The target is a helix-turn-helix protein from Aquificales: MDYERLGKFLKKKRKEKGWTQDEIAKRVGLSRQTISKIENGVMARVSLIHMEALLRLIGYDMCIIPHNPFSKEEPFMCKEDLEWEE

The starting design is a 94-residue minibinder: SEEYRKEALKKAIKIAKRLKEKGFKLLSASELTSDEEYEEALEKSLVFEKEDENGNKTLVFIDVDDEGYLNIMVVSNSKELLKELVKYLESLLQ

A model of the two together, with the target as the first chain:
Amino acid sequence: MDYERLGKFLKKKRKEKGWTQDEIAKRVGLSRQTISKIENGVMARVSLIHMEALLRLIGYDMCIIPHNPFSKEEPFMCKEDLEWEE
Amino acid sequence: SEEYRKEALKKAIKIAKRLKEKGFKLLSASELTSDEEYEEALEKSLVFEKEDENGNKTLVFIDVDDEGYLNIMVVSNSKELLKELVKYLESLLQ
Repeated sequence: MDYERLGKFLKKKRKEKGWTQDEIAKRVGLSRQTISKIENGVMARVSLIHMEALLRLIGYDMCIIPHNPFSKEEPFMCKEDLEWEE
Repeated sequence: SEEYRKEALKKAIKIAKRLKEKGFKLLSASELTSDEEYEEALEKSLVFEKEDENGNKTLVFIDVDDEGYLNIMVVSNSKELLKELVKYLESLLQ
């Protein structure tokens, strides 16, 4: 996953909304230092739940499409949200 | 694992070409034309972006991980576009 581009995207959207790193950190339950690391592409200790919350805060939804039939990782995210209305 | 990687790369290239057909622009590398160029770029990842006239923006992150599995992440500020694209991409992975 291109974490550097994802981090740059998050930073750009935060700045477009005029928010500080501290403001975002408080809203998603992370430290400001963690937000700074995420924006620089360092996400090793960031849960998918926190990443989804960050994206939703800036107005974005996320879906991961796994192509790994024997994955040991968690079932993924957003599909329940994608079965929204309509 | 090499079989998985070859199949994952094949599917990643198919998806990348279809995204270009849908008007997505590649952000992560210069213009790619041959399968070999796509494979070289996928040693890291591909990132595509599309923005429409209404301000809806969709990004697609594509990588093949160290175990040779294909991972796709889609982010969008339009739930409808997200749902439509995810269904389309899943159909391409069949």

The site centres on a target strand, D61 to H67, which pairs with the binder's third strand through backbone hydrogen bonds. Nearby, the target's M1, L6, F9 and L55 meet the binder's sheet, while its C63 and I65 meet the third helix. The binder's first helix reaches the target loop around F70.

Nothing here is measured in an experiment; structures and binding effects alike are computed predictions. Each round changes binder residues in the parent, the best design so far.

## Round 1: Y69Q

The binder's Y69, in the third strand, rests against target N68. True or false: Y69Q leaves predicted binding much as it is?

False; it improves, and this variant becomes the parent. Q69 only grazes target P66, H67 and N68, so the contacts do not explain the gain.

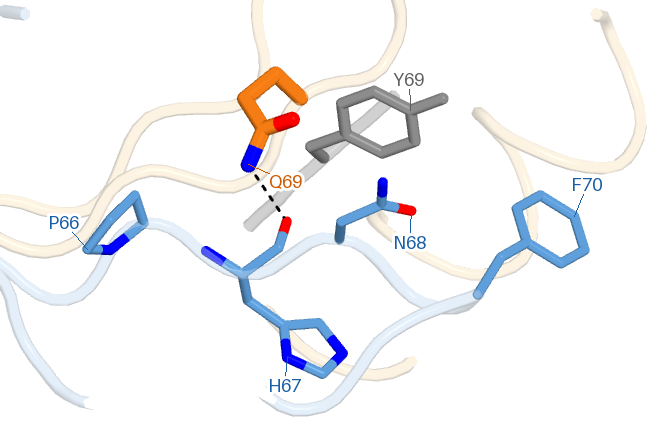
Y69Q, with the old side chain gray, the new one orange, and target P66, H67, N68 and F70 blue. Dashes in these pictures mark polar contacts in a single prediction; some don't hold up in repeat predictions, and the text doesn't count them.

## Round 2: S76M

Further along that strand, S76 pairs its backbone with target D61. Is S76M a predicted upgrade or downgrade?

A large downgrade, and the parent stays. The variant cannot be placed reliably on the target. Methionine may be too long to fit where the strands meet.

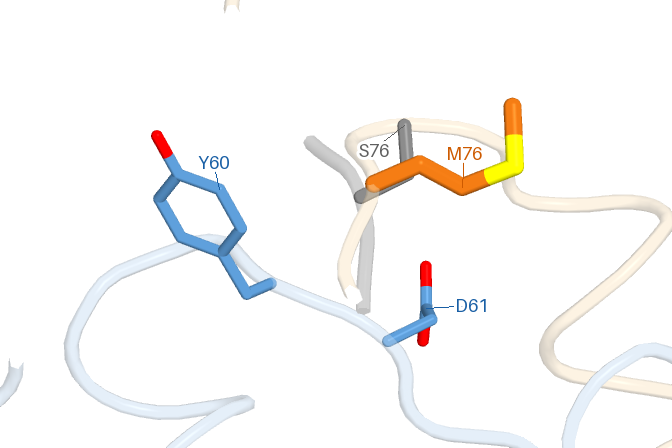
S76M laid onto the parent's pose, beside target Y60 and D61.

## Round 3: M73I

From the middle of the third strand, M73 reaches target M1, L6, M62 and I64. Should we expect M73I to enhance or reduce affinity?

It is expected to reduce it, so methionine stays. I73 keeps the other contacts but loses target L6, probably because the shorter, branched side chain cannot reach as far.

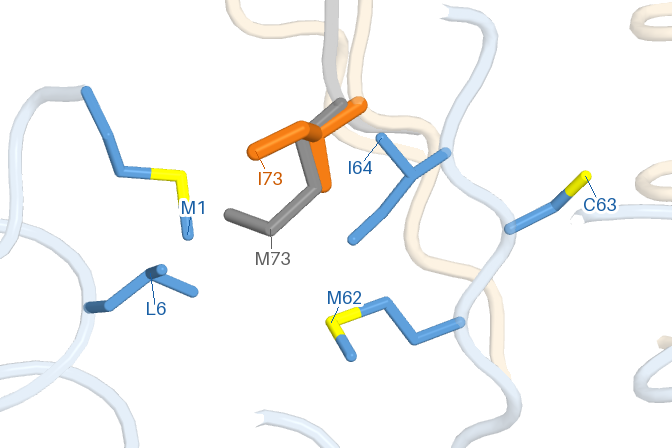
M73I among target M1, L6, M62 and I64.

## Round 4: V75I

On the same face of the strand, V75 sits against target L55 and M62. True or false: V75I makes little difference to modelled binding?

False; binding is predicted to improve, and V75I is carried forward. I75 keeps both partners and adds target F9. The extra carbon likely fills spare room in this hydrophobic patch.

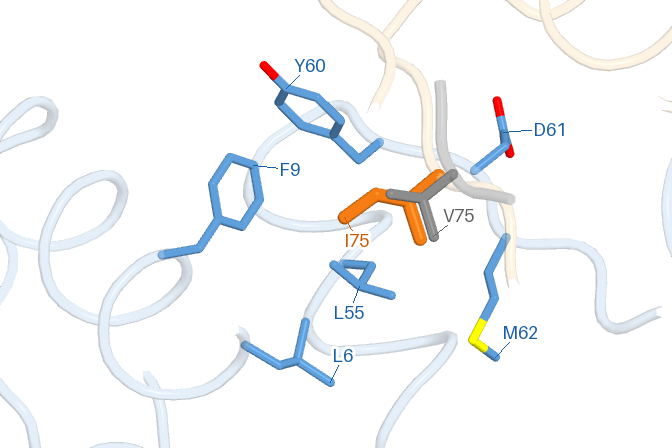
V75I with target F9, L55, Y60 and M62.

## Round 5: S28K

The binder's loop residue S28 just brushes target D2 and R5. For predicted binding, is S28K a step up or down?

Neither; it is a sideways move, and the parent stands. K28 only skims target R5 and makes no salt bridge with D2, which suggests that this position contributes little.

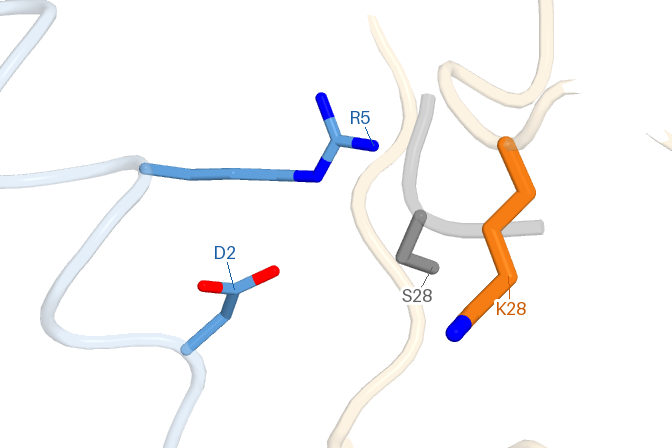
S28K near target D2 and R5.

## Round 6: F61H

In the binder's second strand, F61 lies against target M1, D2 and L6. Is F61H expected to strengthen or weaken binding?

The prediction is much weaker binding, and the change is dropped. H61 meets target Y3 instead. Binder I75 gains target Y60, but V47 loses target D2, and both the D63 hydrogen bond and the M73 contact with target M1 disappear. The more polar ring apparently fails to hold the target's N-terminus in place.

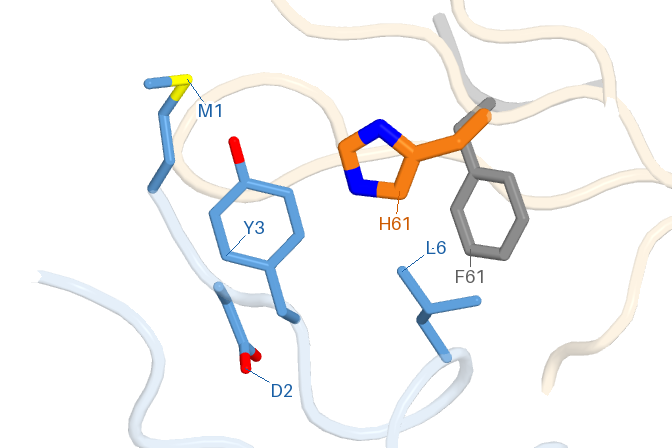
F61H beside target M1, D2, Y3 and L6.

## Round 7: E7M+N71W+M73L+N77I

In the first helix, E7 touches target P69 and F70. In the third strand, N71 grazes target M1, I65 and P66, and M73 nestles among target M1, L6, M62 and I64. Loop residue N77 meets target Y60. True or false: E7M+N71W+M73L+N77I hardly alters predicted binding?

False; it deteriorates sharply, no dependable complex emerges, and the parent is kept. A bulky tryptophan might crowd the paired strands, but no single change can be blamed.

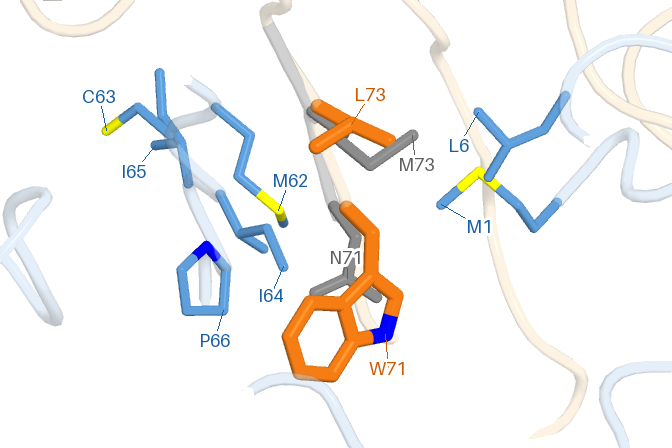
M73L and N71W with target M1, L6 and M62 through P66.

## Round 8: Y4W+A8F+Q69Y+S76H

In the first helix, Y4 contacts target F70 and A8 brushes target P69. In the third strand, Q69 skims target P66 and H67, while S76 pairs with target D61. Is Y4W+A8F+Q69Y+S76H an upgrade or a downgrade?

A large predicted downgrade, so none is kept. W4 touches target P69, F8 target H67, and Y69 target N68 and P69. H76 retains the backbone bond, and target Y60 trades binder K57 for I75. The larger rings may strain the fit, though these contacts do not identify a cause.

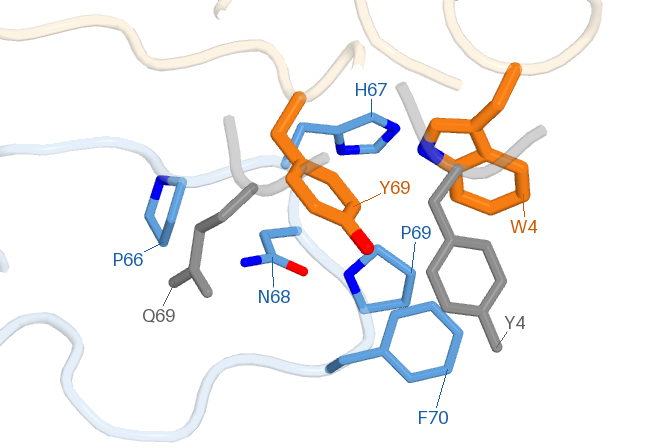
Q69Y and Y4W along target P66 through F70.

## Round 9: K10R+L27I+K57E+L93I

K10, in the first helix, has no lasting target contact. Loop residue L27 leans on target R5 and makes a backbone hydrogen bond to it. K57, in the second strand, touches target Y60 near target K12 and K13, and L93, in the third helix, meets target H67. Is K10R+L27I+K57E+L93I expected to raise or lower affinity?

It is expected to raise it, and all four changes enter the parent. E57 forms a salt bridge with target K13 and a hydrogen bond to target Y60. R10 remains uninvolved, I27 preserves the old contacts, and I93 adds target I65. Binder K11 and I75 also gain packing against target H67 and Y60, respectively. Turning charge repulsion into attraction is a plausible explanation, but K57E is not tested alone.

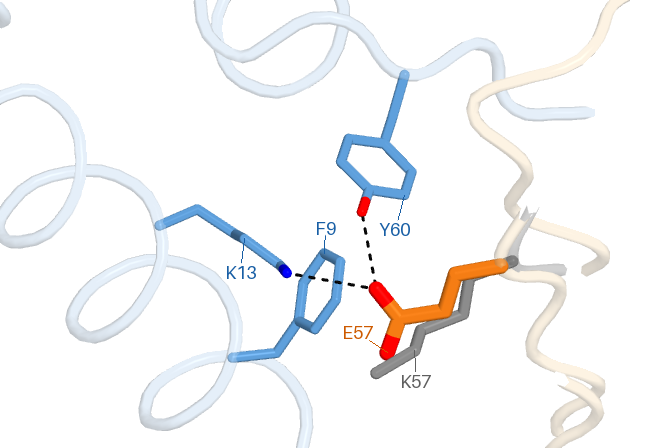
K57E with target F9, K13 and Y60.

## Round 10: I75H

The binder's I75 now touches target F9, L55, Y60 and M62. True or false: I75H has little effect on computed binding?

False; it deteriorates greatly, leaving no trustworthy pose, and isoleucine stays. A patch that favors isoleucine over valine probably cannot accommodate a wider ring or satisfy its polar nitrogens.

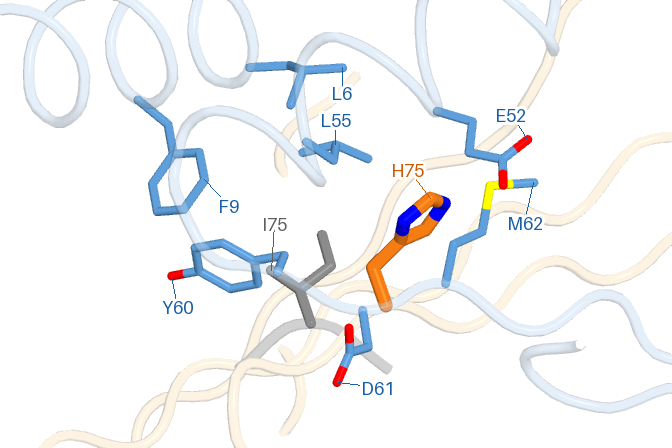
I75H among target F9, L55, Y60 and M62.

## Round 11: Y4V+D63W+L82V+K83V

Binder Y4 now lies along target N68, P69 and F70, hydrogen bonding to N68. D63, in the second strand, touches target M1 and hydrogen bonds to its backbone. In the third helix, L82 meets target D61 and C63, and K83 meets target W84. Is Y4V+D63W+L82V+K83V a predicted upgrade or downgrade?

Neither, so the parent remains. V4 and V83 have no steady partners, W63 touches target M1 without the hydrogen bond, and V82 keeps only target D61. Binder K11 and I93 lose packing against target H67, as does V47 against target D2. The contacts do not explain why these losses cost so little.

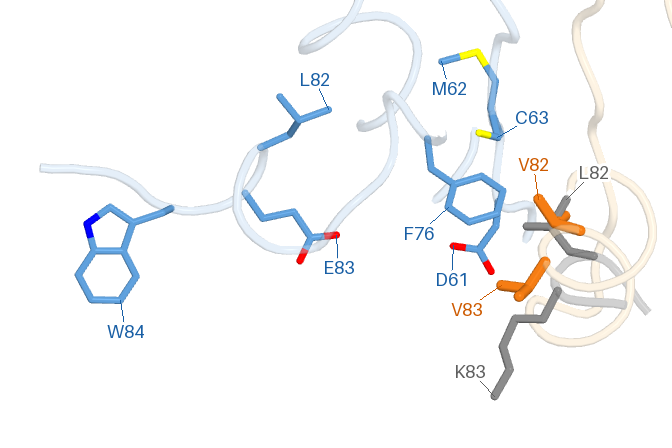
L82V and K83V near target D61, C63 and W84.

## Round 12: V74Y

In the third strand, V74 pairs its backbone with target C63. Would you expect V74Y to enhance or reduce affinity?

Predicted affinity falls, and valine stays. Yet Y74 keeps the backbone bond and adds packing against target C63 and I65. Binder S45 gains target D2, and Q69 hydrogen bonds to the backbone of target H67. The ring might crowd the binder's own fold, but the contacts leave the loss unexplained.

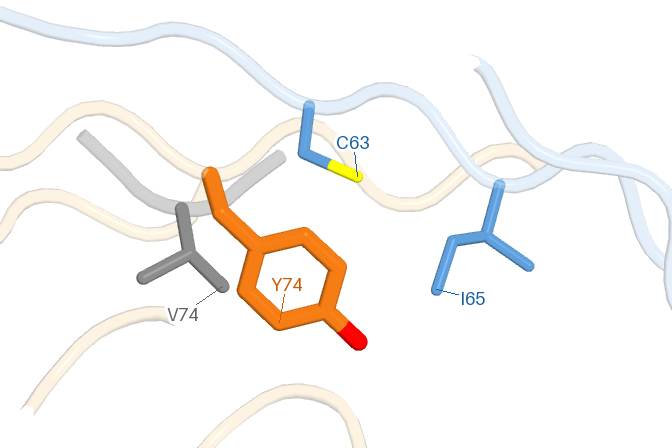
V74Y beside target C63 and I65.

## Round 13: S30G

S30 sits in a binder loop without a consistent target partner. True or false: S30G changes predicted binding very little?

True, and the parent is retained. G30 has no steady partner either, and any added flexibility seems unimportant here.

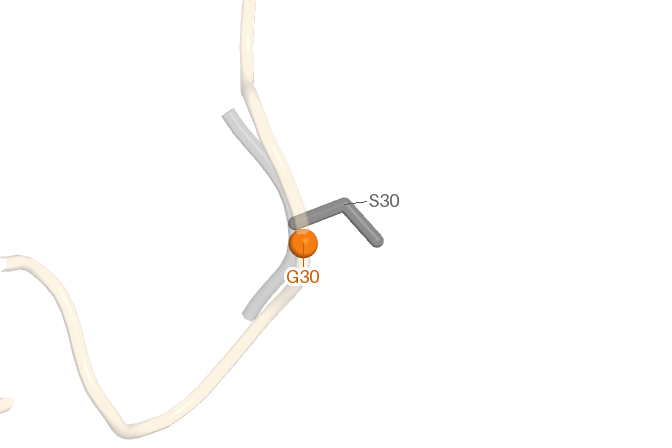
S30G, with no target residue close enough to draw.

## Round 14: D63I

Binder D63 rests on target M1 and hydrogen bonds to its backbone. For modelled binding, is D63I an upgrade or a downgrade?

A downgrade, so aspartate stays. I63 still touches target M1, but its side chain cannot hydrogen bond. That may be only part of the reason: W63 loses the same bond in round 11 without a net penalty, perhaps offset by its larger surface or the accompanying changes.

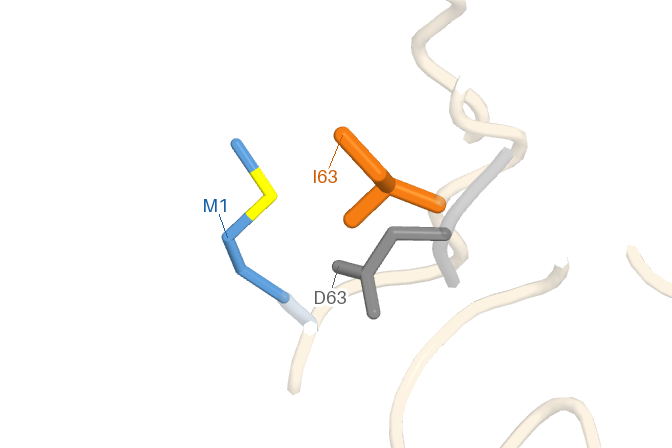
D63I beside target M1.

## Round 15: K83R

In the third helix, K83 lies against target W84. Is K83R expected to be affinity-enhancing or affinity-reducing?

It is expected to be neither, and lysine stays. R83 leaves target W84 and only brushes target E80 and D81. As with valine in round 11, the tryptophan contact appears dispensable.

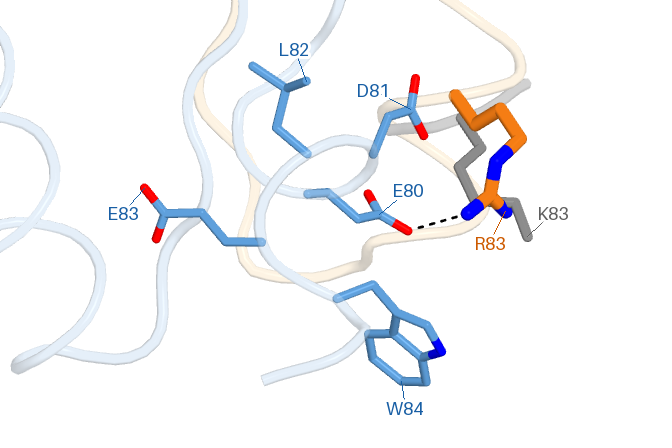
K83R near target E80, D81 and W84.

## Round 16: F61A

The ring of binder F61 contacts target M1, D2 and L6. True or false: F61A leaves predicted binding close to the parent's?

False; it worsens, and the change is discarded. A61 merely grazes target Y3, although binder E57 gains packing against target Y60. Both alanine and histidine lose the ring's original partners, suggesting that size and hydrophobicity each matter here.

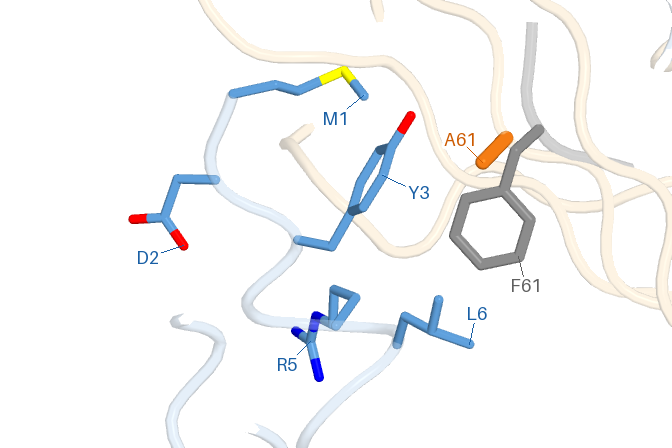
F61A with target M1, D2, Y3 and L6.

## Round 17: Y4M

Binder Y4 hydrogen bonds to target N68 and rests along target N68, P69 and F70. Does Y4M move predicted binding up or down?

Neither; it moves sideways, and the parent stays. M4 holds no steady target contact, like V4 earlier, so the tyrosine's contacts probably add little.

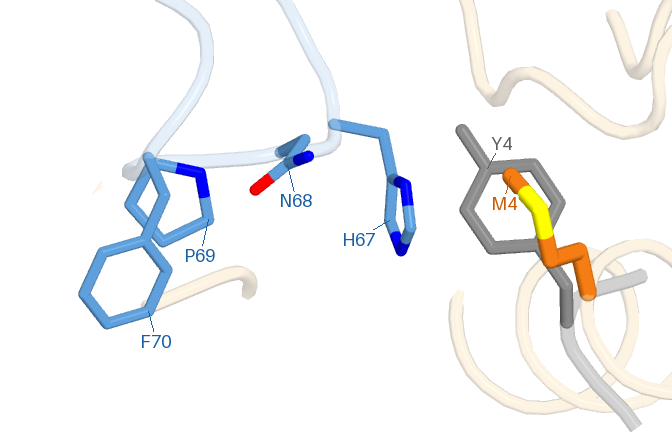
Y4M near target N68, P69 and F70.

## What the predictions favor

The best design comes from round 9 and carries K10R+L27I+K57E+Y69Q+V75I+L93I. Its interface is modelled with confidence, and it is predicted to bind far better than the starting design.

Its sequence is: SEEYRKEALRKAIKIAKRLKEKGFKLISASELTSDEEYEEALEKSLVFEKEDENGNETLVFIDVDDEGQLNIMVISNSKELLKELVKYLESLIQ

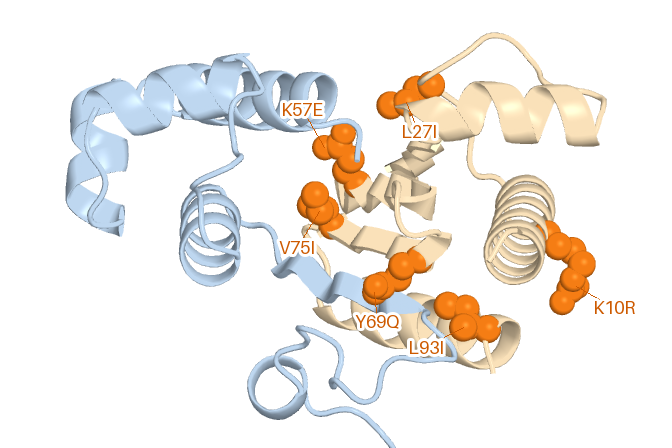
The final complex, with the target pale blue, the binder pale orange, and side chains that differ from the start as orange spheres.

The predictions favor a binder strand whose residues 70, 72, 74 and 76 pair with the backbone of target H67, I65, C63 and D61. Compact side chains suit binder positions 74 and 76, where valine and serine outperform the larger replacements tried. At neighboring position 69, glutamine fares better than tyrosine.

Beside that pairing, the target's hydrophobic surface appears to need closely fitted nonpolar partners: phenylalanine at binder 61 for target M1 and L6, methionine at 73 to span target L6 and I64, and isoleucine at 75 for target F9, L55 and M62. At the rim, the favored design places glutamate at binder 57 opposite target K13, and aspartate at 63 against the backbone of target M1.

Binder positions 4, 28, 30 and 83 look tolerant. The predictions argue against histidine at 61 or 75, shorter side chains at 61 or 73, isoleucine at 63, and extra bulk at 74 or 76, even when that bulk adds contacts.